Researcher: The surface this nanobody covers is mostly helical, with a connecting loop and a mix of aromatic and charged side chains. It belongs to ribonuclease VapC from Betaproteobacteria.

The target sequence is: MIAVDSSVWIDYFRGRATPHTQTLDALLDDSANELVLLDLVLMEVLRGFVHDREQRLARQRLRALPIATAGGEAVALRAADIYREQRRRGVTVRSPIDLMVAAWCVEHGCALLHGDRDFDGIEGLHAWPH

The starting nanobody is: QVQLVESGGGLVQAGGSLRLSCAASGFTFKPGWMHWYRQAPGKEREWVAAITSGLLLAHYADSVKGRFTISRDNAKNTVYLQMNSLKPEDTAVYYCNVGELVGPESLENYWGQGTQVTVSS

How do they meet?

Modeller: Numbering each chain sequentially, the binder's CDR2 lies against target Y12, F13, D25, L28 and R61. CDR1 reaches the target's G15 to A17 loop and acidic D29 and D30, while CDR3 covers the area around target P19 and Q22. All structures and binding outcomes here are computational estimates, and none has been measured. Each design is compared with the parent sequence, meaning the best so far.

Researcher: What does T52V do in the binder's CDR2?

Modeller: It scores far below the parent sequence. T52 rests against target Y12 and hydrogen-bonds to it, whereas the valine design has no reliable bound structure. Valine is similar in size but lacks the hydroxyl, so polarity may matter here.

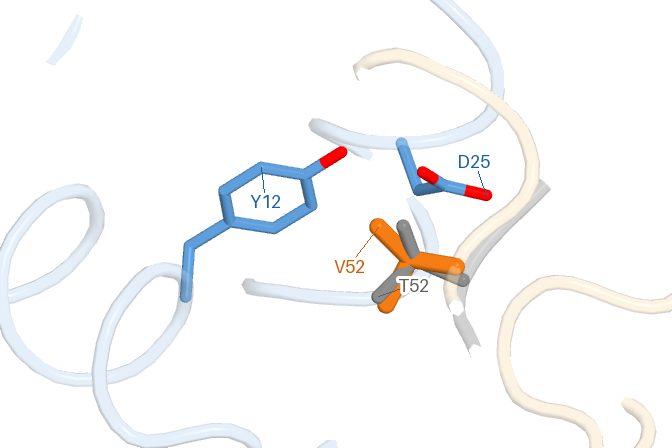
T52V beside target Y12 and D25, with the old side chain gray, the new one orange and target residues blue. Only one of the repeated predictions is pictured each time, with dashes for its possible hydrogen bonds; the discussion ignores those that don't recur across predictions.

Researcher: And K30R, in CDR1?

Modeller: The swap is predicted to be harmless, with no gain, so it is not kept. K30 forms salt bridges with target D29 and D30. Arginine pairs only with D29 but also lies against it, apparently an even trade.

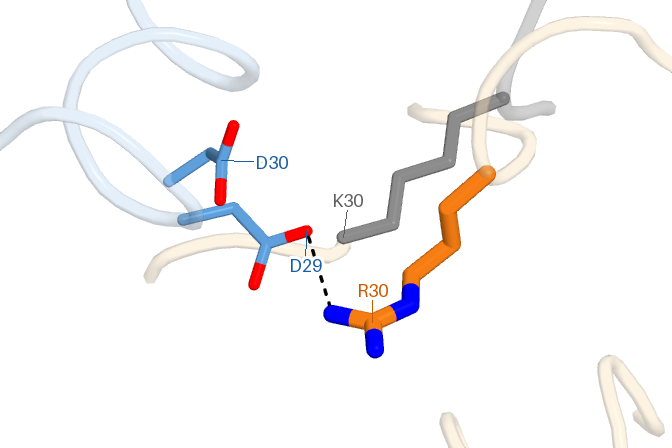
K30R with target D29 and D30.

Researcher: What about T52E?

Modeller: Predicted affinity decreases sharply. Threonine's hydrogen bond and packing with target Y12 give way to an uncertain placement of the binder. Glutamate is polar, but probably too long, and it would bring negative charge near target D25.

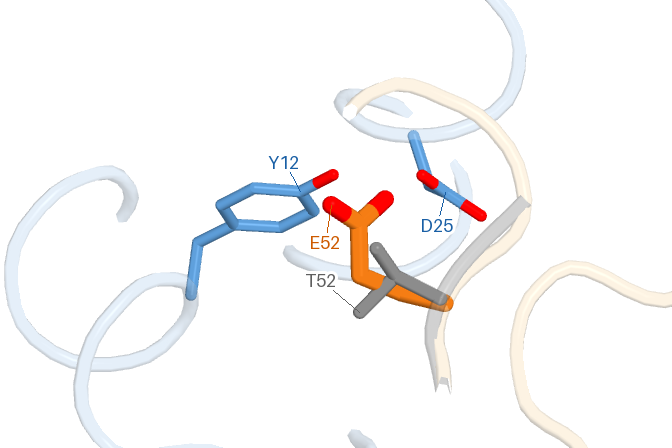
T52E laid onto the parent's pose, with target Y12 and D25.

Researcher: Suppose T52Y, H59Q and E105Y come together.

Modeller: That design is expected to hurt binding badly. In the parent sequence, T52 meets target Y12, H59 meets R14 and G15, and E105 meets H20. The variant has no dependable pose. Position 52 is a suspect, given its earlier swaps, but the three effects cannot be separated.

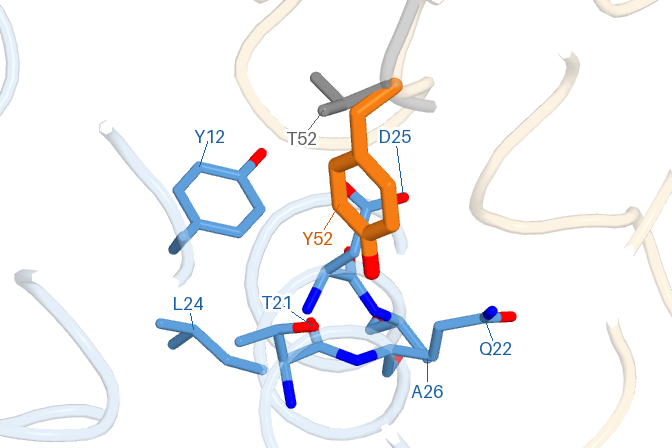
T52Y laid onto the parent's pose, with target residues including Y12, Q22 and D25.

Researcher: How does K30H compare?

Modeller: It scores level with the parent sequence, which stays. Histidine replaces the salt bridges with hydrogen bonds to the same target aspartates, D29 and D30, and leans on D29. A polar donor seems sufficient here, even without a full positive charge.

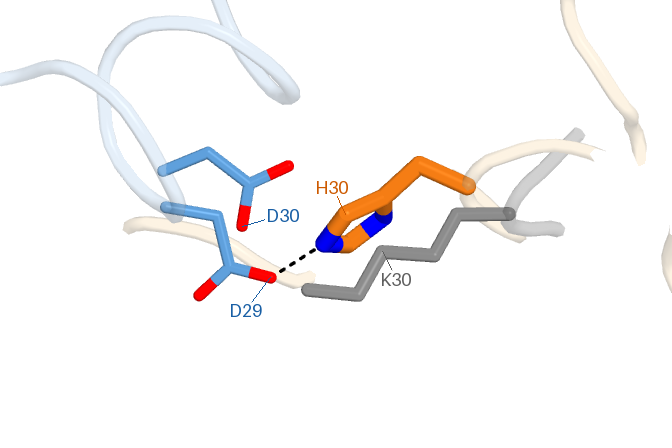
K30H with target D29 and D30.

Researcher: What happens with G54N in CDR2?

Modeller: Predicted affinity is much lower. G54 hydrogen-bonds through its backbone to target D25, and with asparagine no convincing complex emerges. Glycine lets a loop approach closely, so the added amide may crowd the target helix.

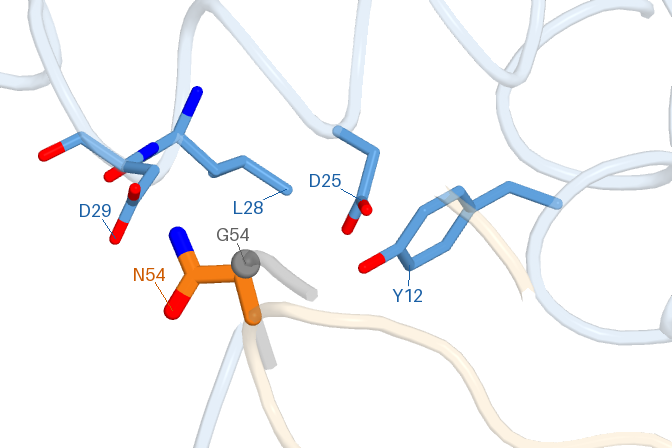
G54N with target Y12, D25, L28 and D29.

Researcher: And G54D?

Modeller: This is predicted to be very harmful too. The binder's position becomes uncertain, leaving no support for the backbone bond to target D25. Aspartate is about as bulky as asparagine and could also be repelled by target D25 and D29.

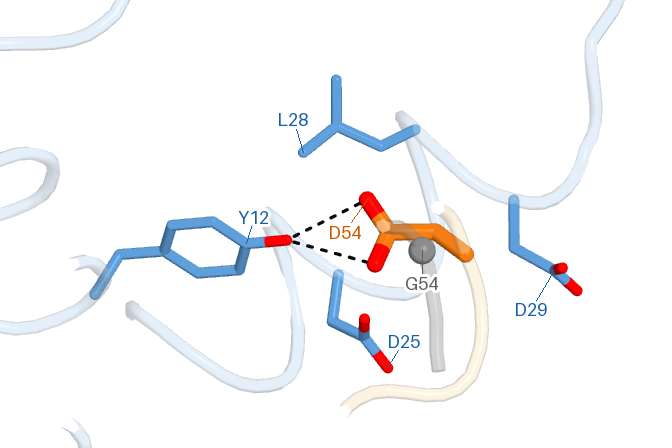
G54D with target Y12, D25, L28 and D29.

Researcher: What does S106D do in CDR3?

Modeller: Predicted affinity is essentially unchanged, and the swap is not adopted. Serine and aspartate both only graze target P19, so the new charge probably has little to interact with.

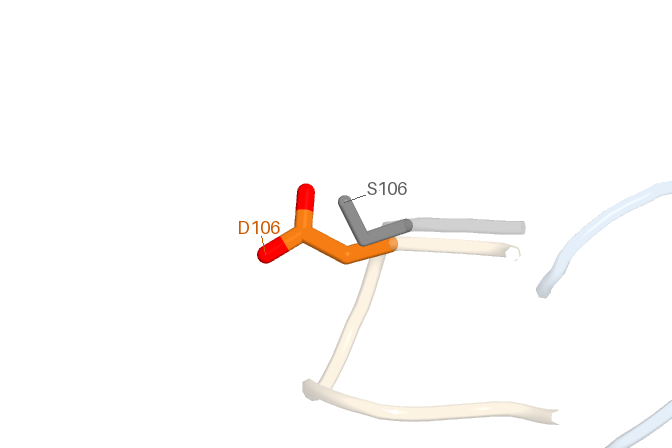
S106D, with no target residue close enough to be drawn.

Researcher: How about the binder's L57P?

Modeller: The design scores well below the parent sequence, by a wide margin. The leucine nestles against target Y12, F13 and R61, while the proline version finds no trustworthy pose. Proline shortens the hydrophobic reach and restricts the backbone, either of which could disturb CDR2.

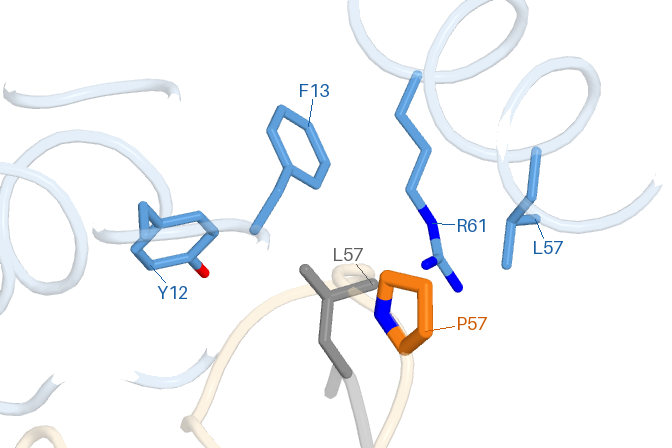
Binder L57P laid onto the parent's pose, with target Y12, F13, L57 and R61.

Researcher: What of G54I, L101Y and P104R together?

Modeller: They are expected to hurt a great deal. Originally G54 bonds to target D25, L101 covers P19, Q22 and T23, and P104 brushes P19 and P129. No reliable arrangement replaces these contacts. Isoleucine could crowd position 54, though the CDR3 swaps may contribute too.

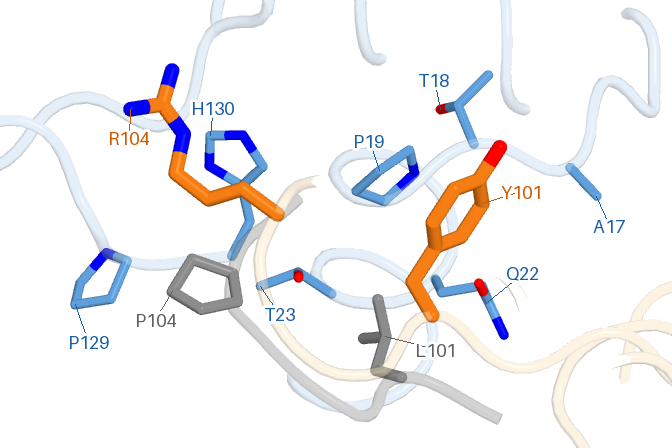
L101Y and P104R with target residues including P19, Q22, T23 and P129.

Researcher: And W33G with G54N and E105F?

Modeller: Predicted affinity decreases steeply, and the binding geometry is unresolved. Glycine removes the ring that spans target Y12, G15 to A17, Q22 and D25, while phenylalanine replaces the glutamate beside target H20. G54N is very harmful alone in the predictions, so this says little about the other two.

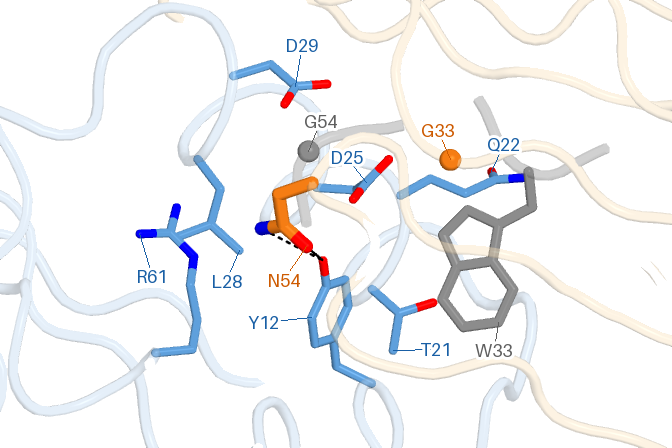
W33G and G54N with target residues including Y12, Q22, D25 and L28.

Researcher: What does T52F give?

Modeller: A design with far lower predicted affinity. Phenylalanine cannot make threonine's hydrogen bond to target Y12, and no credible pose shows its ring packing there instead. Taken together, the swaps at 52 suggest a site suited to something both small and polar.

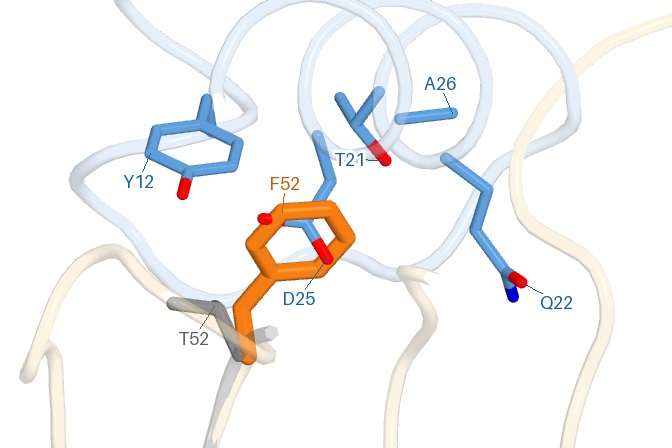
T52F laid onto the parent's pose, with target residues including Y12, Q22 and D25.

Researcher: What about L55W, also in CDR2?

Modeller: It scores far above the parent sequence and takes its place. Leucine contacts target Y12, L28 and R61. Tryptophan keeps that packing and extends it to W9, F13 and L65, retaining the backbone hydrogen bond to R61 but losing the one to Y12. The broad ring probably fills a hydrophobic patch that leucine only partly covers.

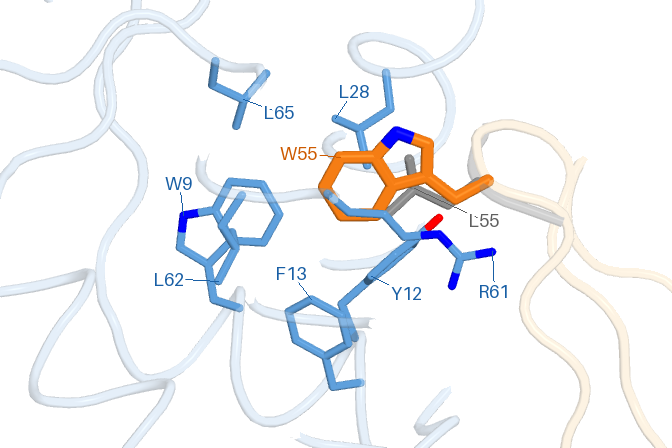
L55W with target W9, Y12, F13, L28, R61, L62 and L65.

Researcher: From that parent, what do L57F, L101N and P104T do?

Modeller: The combination is predicted to be harmful and is dropped. F57 keeps target F13 and reaches the target's own L57, but leaves Y12 and R61. N101 hydrogen-bonds to the backbone of target P19 while giving up T23. T104 loses target P129, and binder L107 slips off P19. The lost packing may outweigh the gains, though no single swap can be blamed.

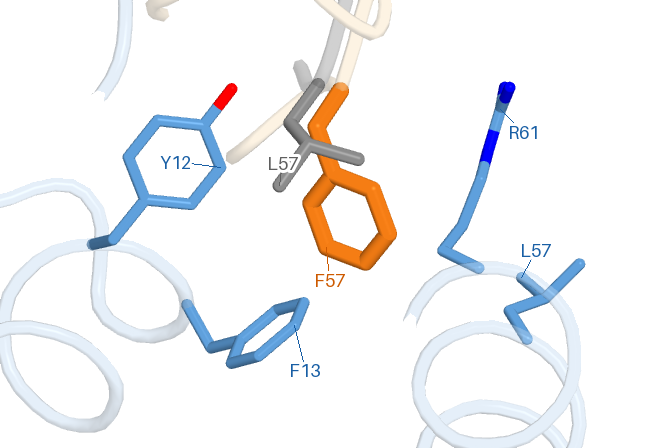
Binder L57F with target Y12, F13, L57 and R61.

Researcher: And W33F in CDR1?

Modeller: Predicted affinity increases, so F33 joins W55 in the parent sequence. Both rings lie against target Y12, G15, R16, A17, T21, Q22 and D25, and both residues make a backbone hydrogen bond to Q22. With identical partners, the contacts do not explain the gain.

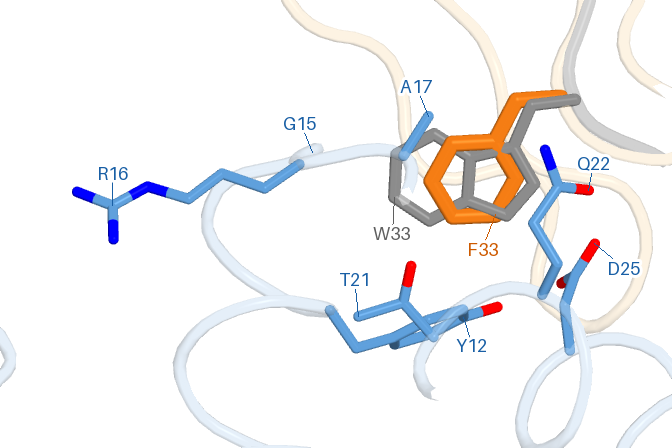
W33F with target Y12, G15, R16, A17, T21, Q22 and D25.

Researcher: What happens with F33A?

Modeller: It is expected to hurt, and F33 stays. Alanine preserves the backbone bond to target Q22 but loses all of the ring's packing. That suggests the position needs enough side chain to bridge the target's loop and neighboring helices.

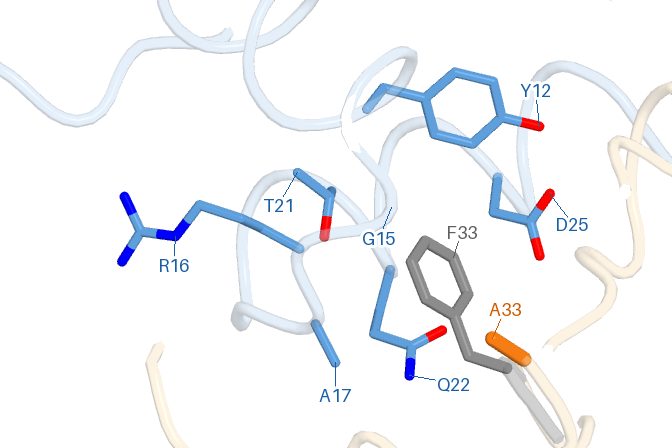
F33A with target Y12, G15, R16, A17, T21, Q22 and D25.

Researcher: How do G54M, L101R and L107I fare?

Modeller: Far below the parent sequence in score, so none is kept. M54 adds a backbone bond to target Y12 and presses against D25, L28 and D29. R101 trades target P19 and T23 for A26, and I107 keeps Q22 but loses T18 and P19. Binder S53 gains a hydrogen bond to D25 and loses one to D29, while the F33 bond to Q22 and the T52 bond to Y12 disappear. The binder seems to shift, but which swap is responsible is unclear.

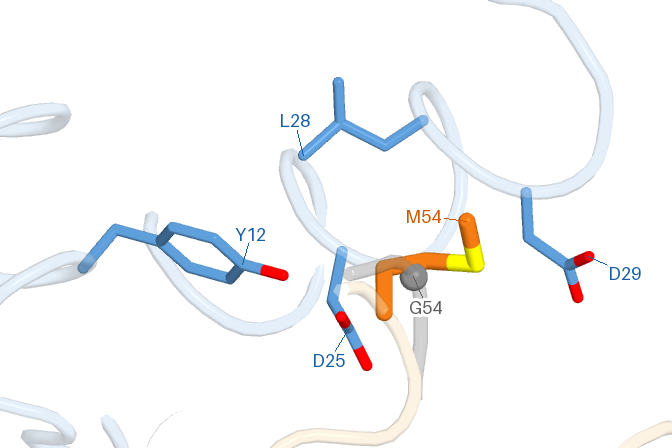
G54M with target Y12, D25, L28 and D29.

Researcher: What about K30R, G54A and G99N?

Modeller: Together they are predicted to be helpful, and all three are carried forward. R30 keeps the salt bridge to target D30, loses D29 and rests on A26. A54 keeps the backbone bond to D25, adds one to Y12 and touches L28. Where G99 hardly reaches target Q22, N99 packs and hydrogen-bonds there. Binder T52 loses its bond to Y12, so that bond is apparently dispensable here, and W55 loses target L65. K30R makes no difference alone in the starting design, which points tentatively toward A54 or N99, but neither is isolated.

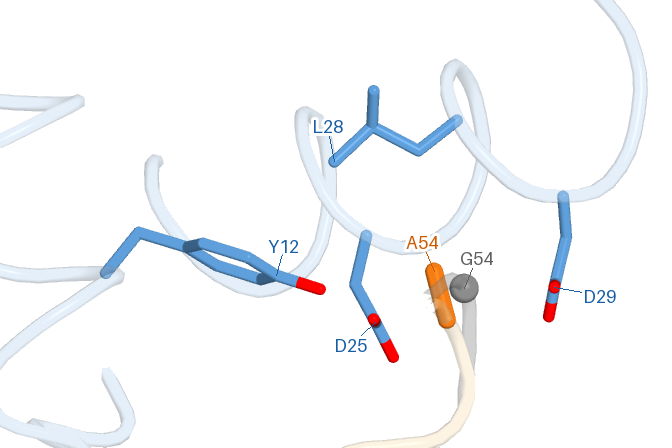
G54A with target Y12, D25, L28 and D29.

Researcher: Which design is best overall?

Modeller: That last one, which carries K30R, W33F, G54A, L55W and G99N. Its predicted affinity is far higher than the starting design's, and its interface is modelled with confidence.

The final sequence is: QVQLVESGGGLVQAGGSLRLSCAASGFTFRPGFMHWYRQAPGKEREWVAAITSAWLLAHYADSVKGRFTISRDNAKNTVYLQMNSLKPEDTAVYYCNVNELVGPESLENYWGQGTQVTVSS

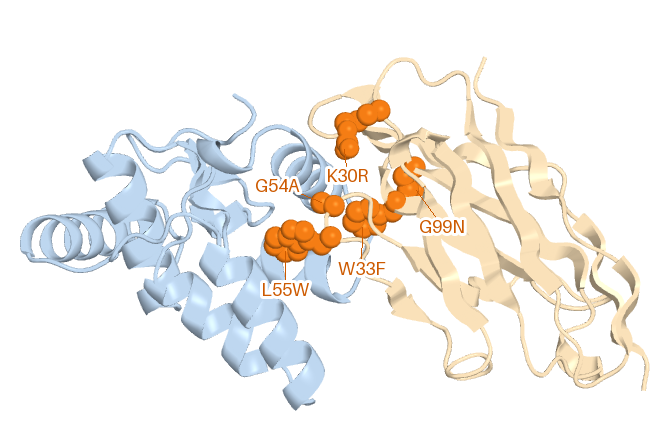
The whole final complex, with the target pale blue, the binder pale orange and the side chains that differ from the start as orange spheres.

Researcher: So what does this target want from a binder?

Modeller: The predictions favor an interface built around target Y12. Binder position 55 does best with a large aromatic reaching target W9, F13, L28 and R61, and position 33 with a ring across the G15 to A17 loop, phenylalanine ahead of tryptophan. Nearby, they favor threonine at 52, glycine or possibly alanine at 54, and leucine at 57.

Around that core, lysine, arginine or histidine at 30 suits target D29 and D30. Leucines at 101 and 107 cover target P19, and asparagine at 99 bonds to Q22, though the CDR3 evidence comes from combined swaps. The predictions argue against bulky, acidic or purely nonpolar replacements at 52, anything larger than alanine at 54, proline at 57, and removing the ring at 33.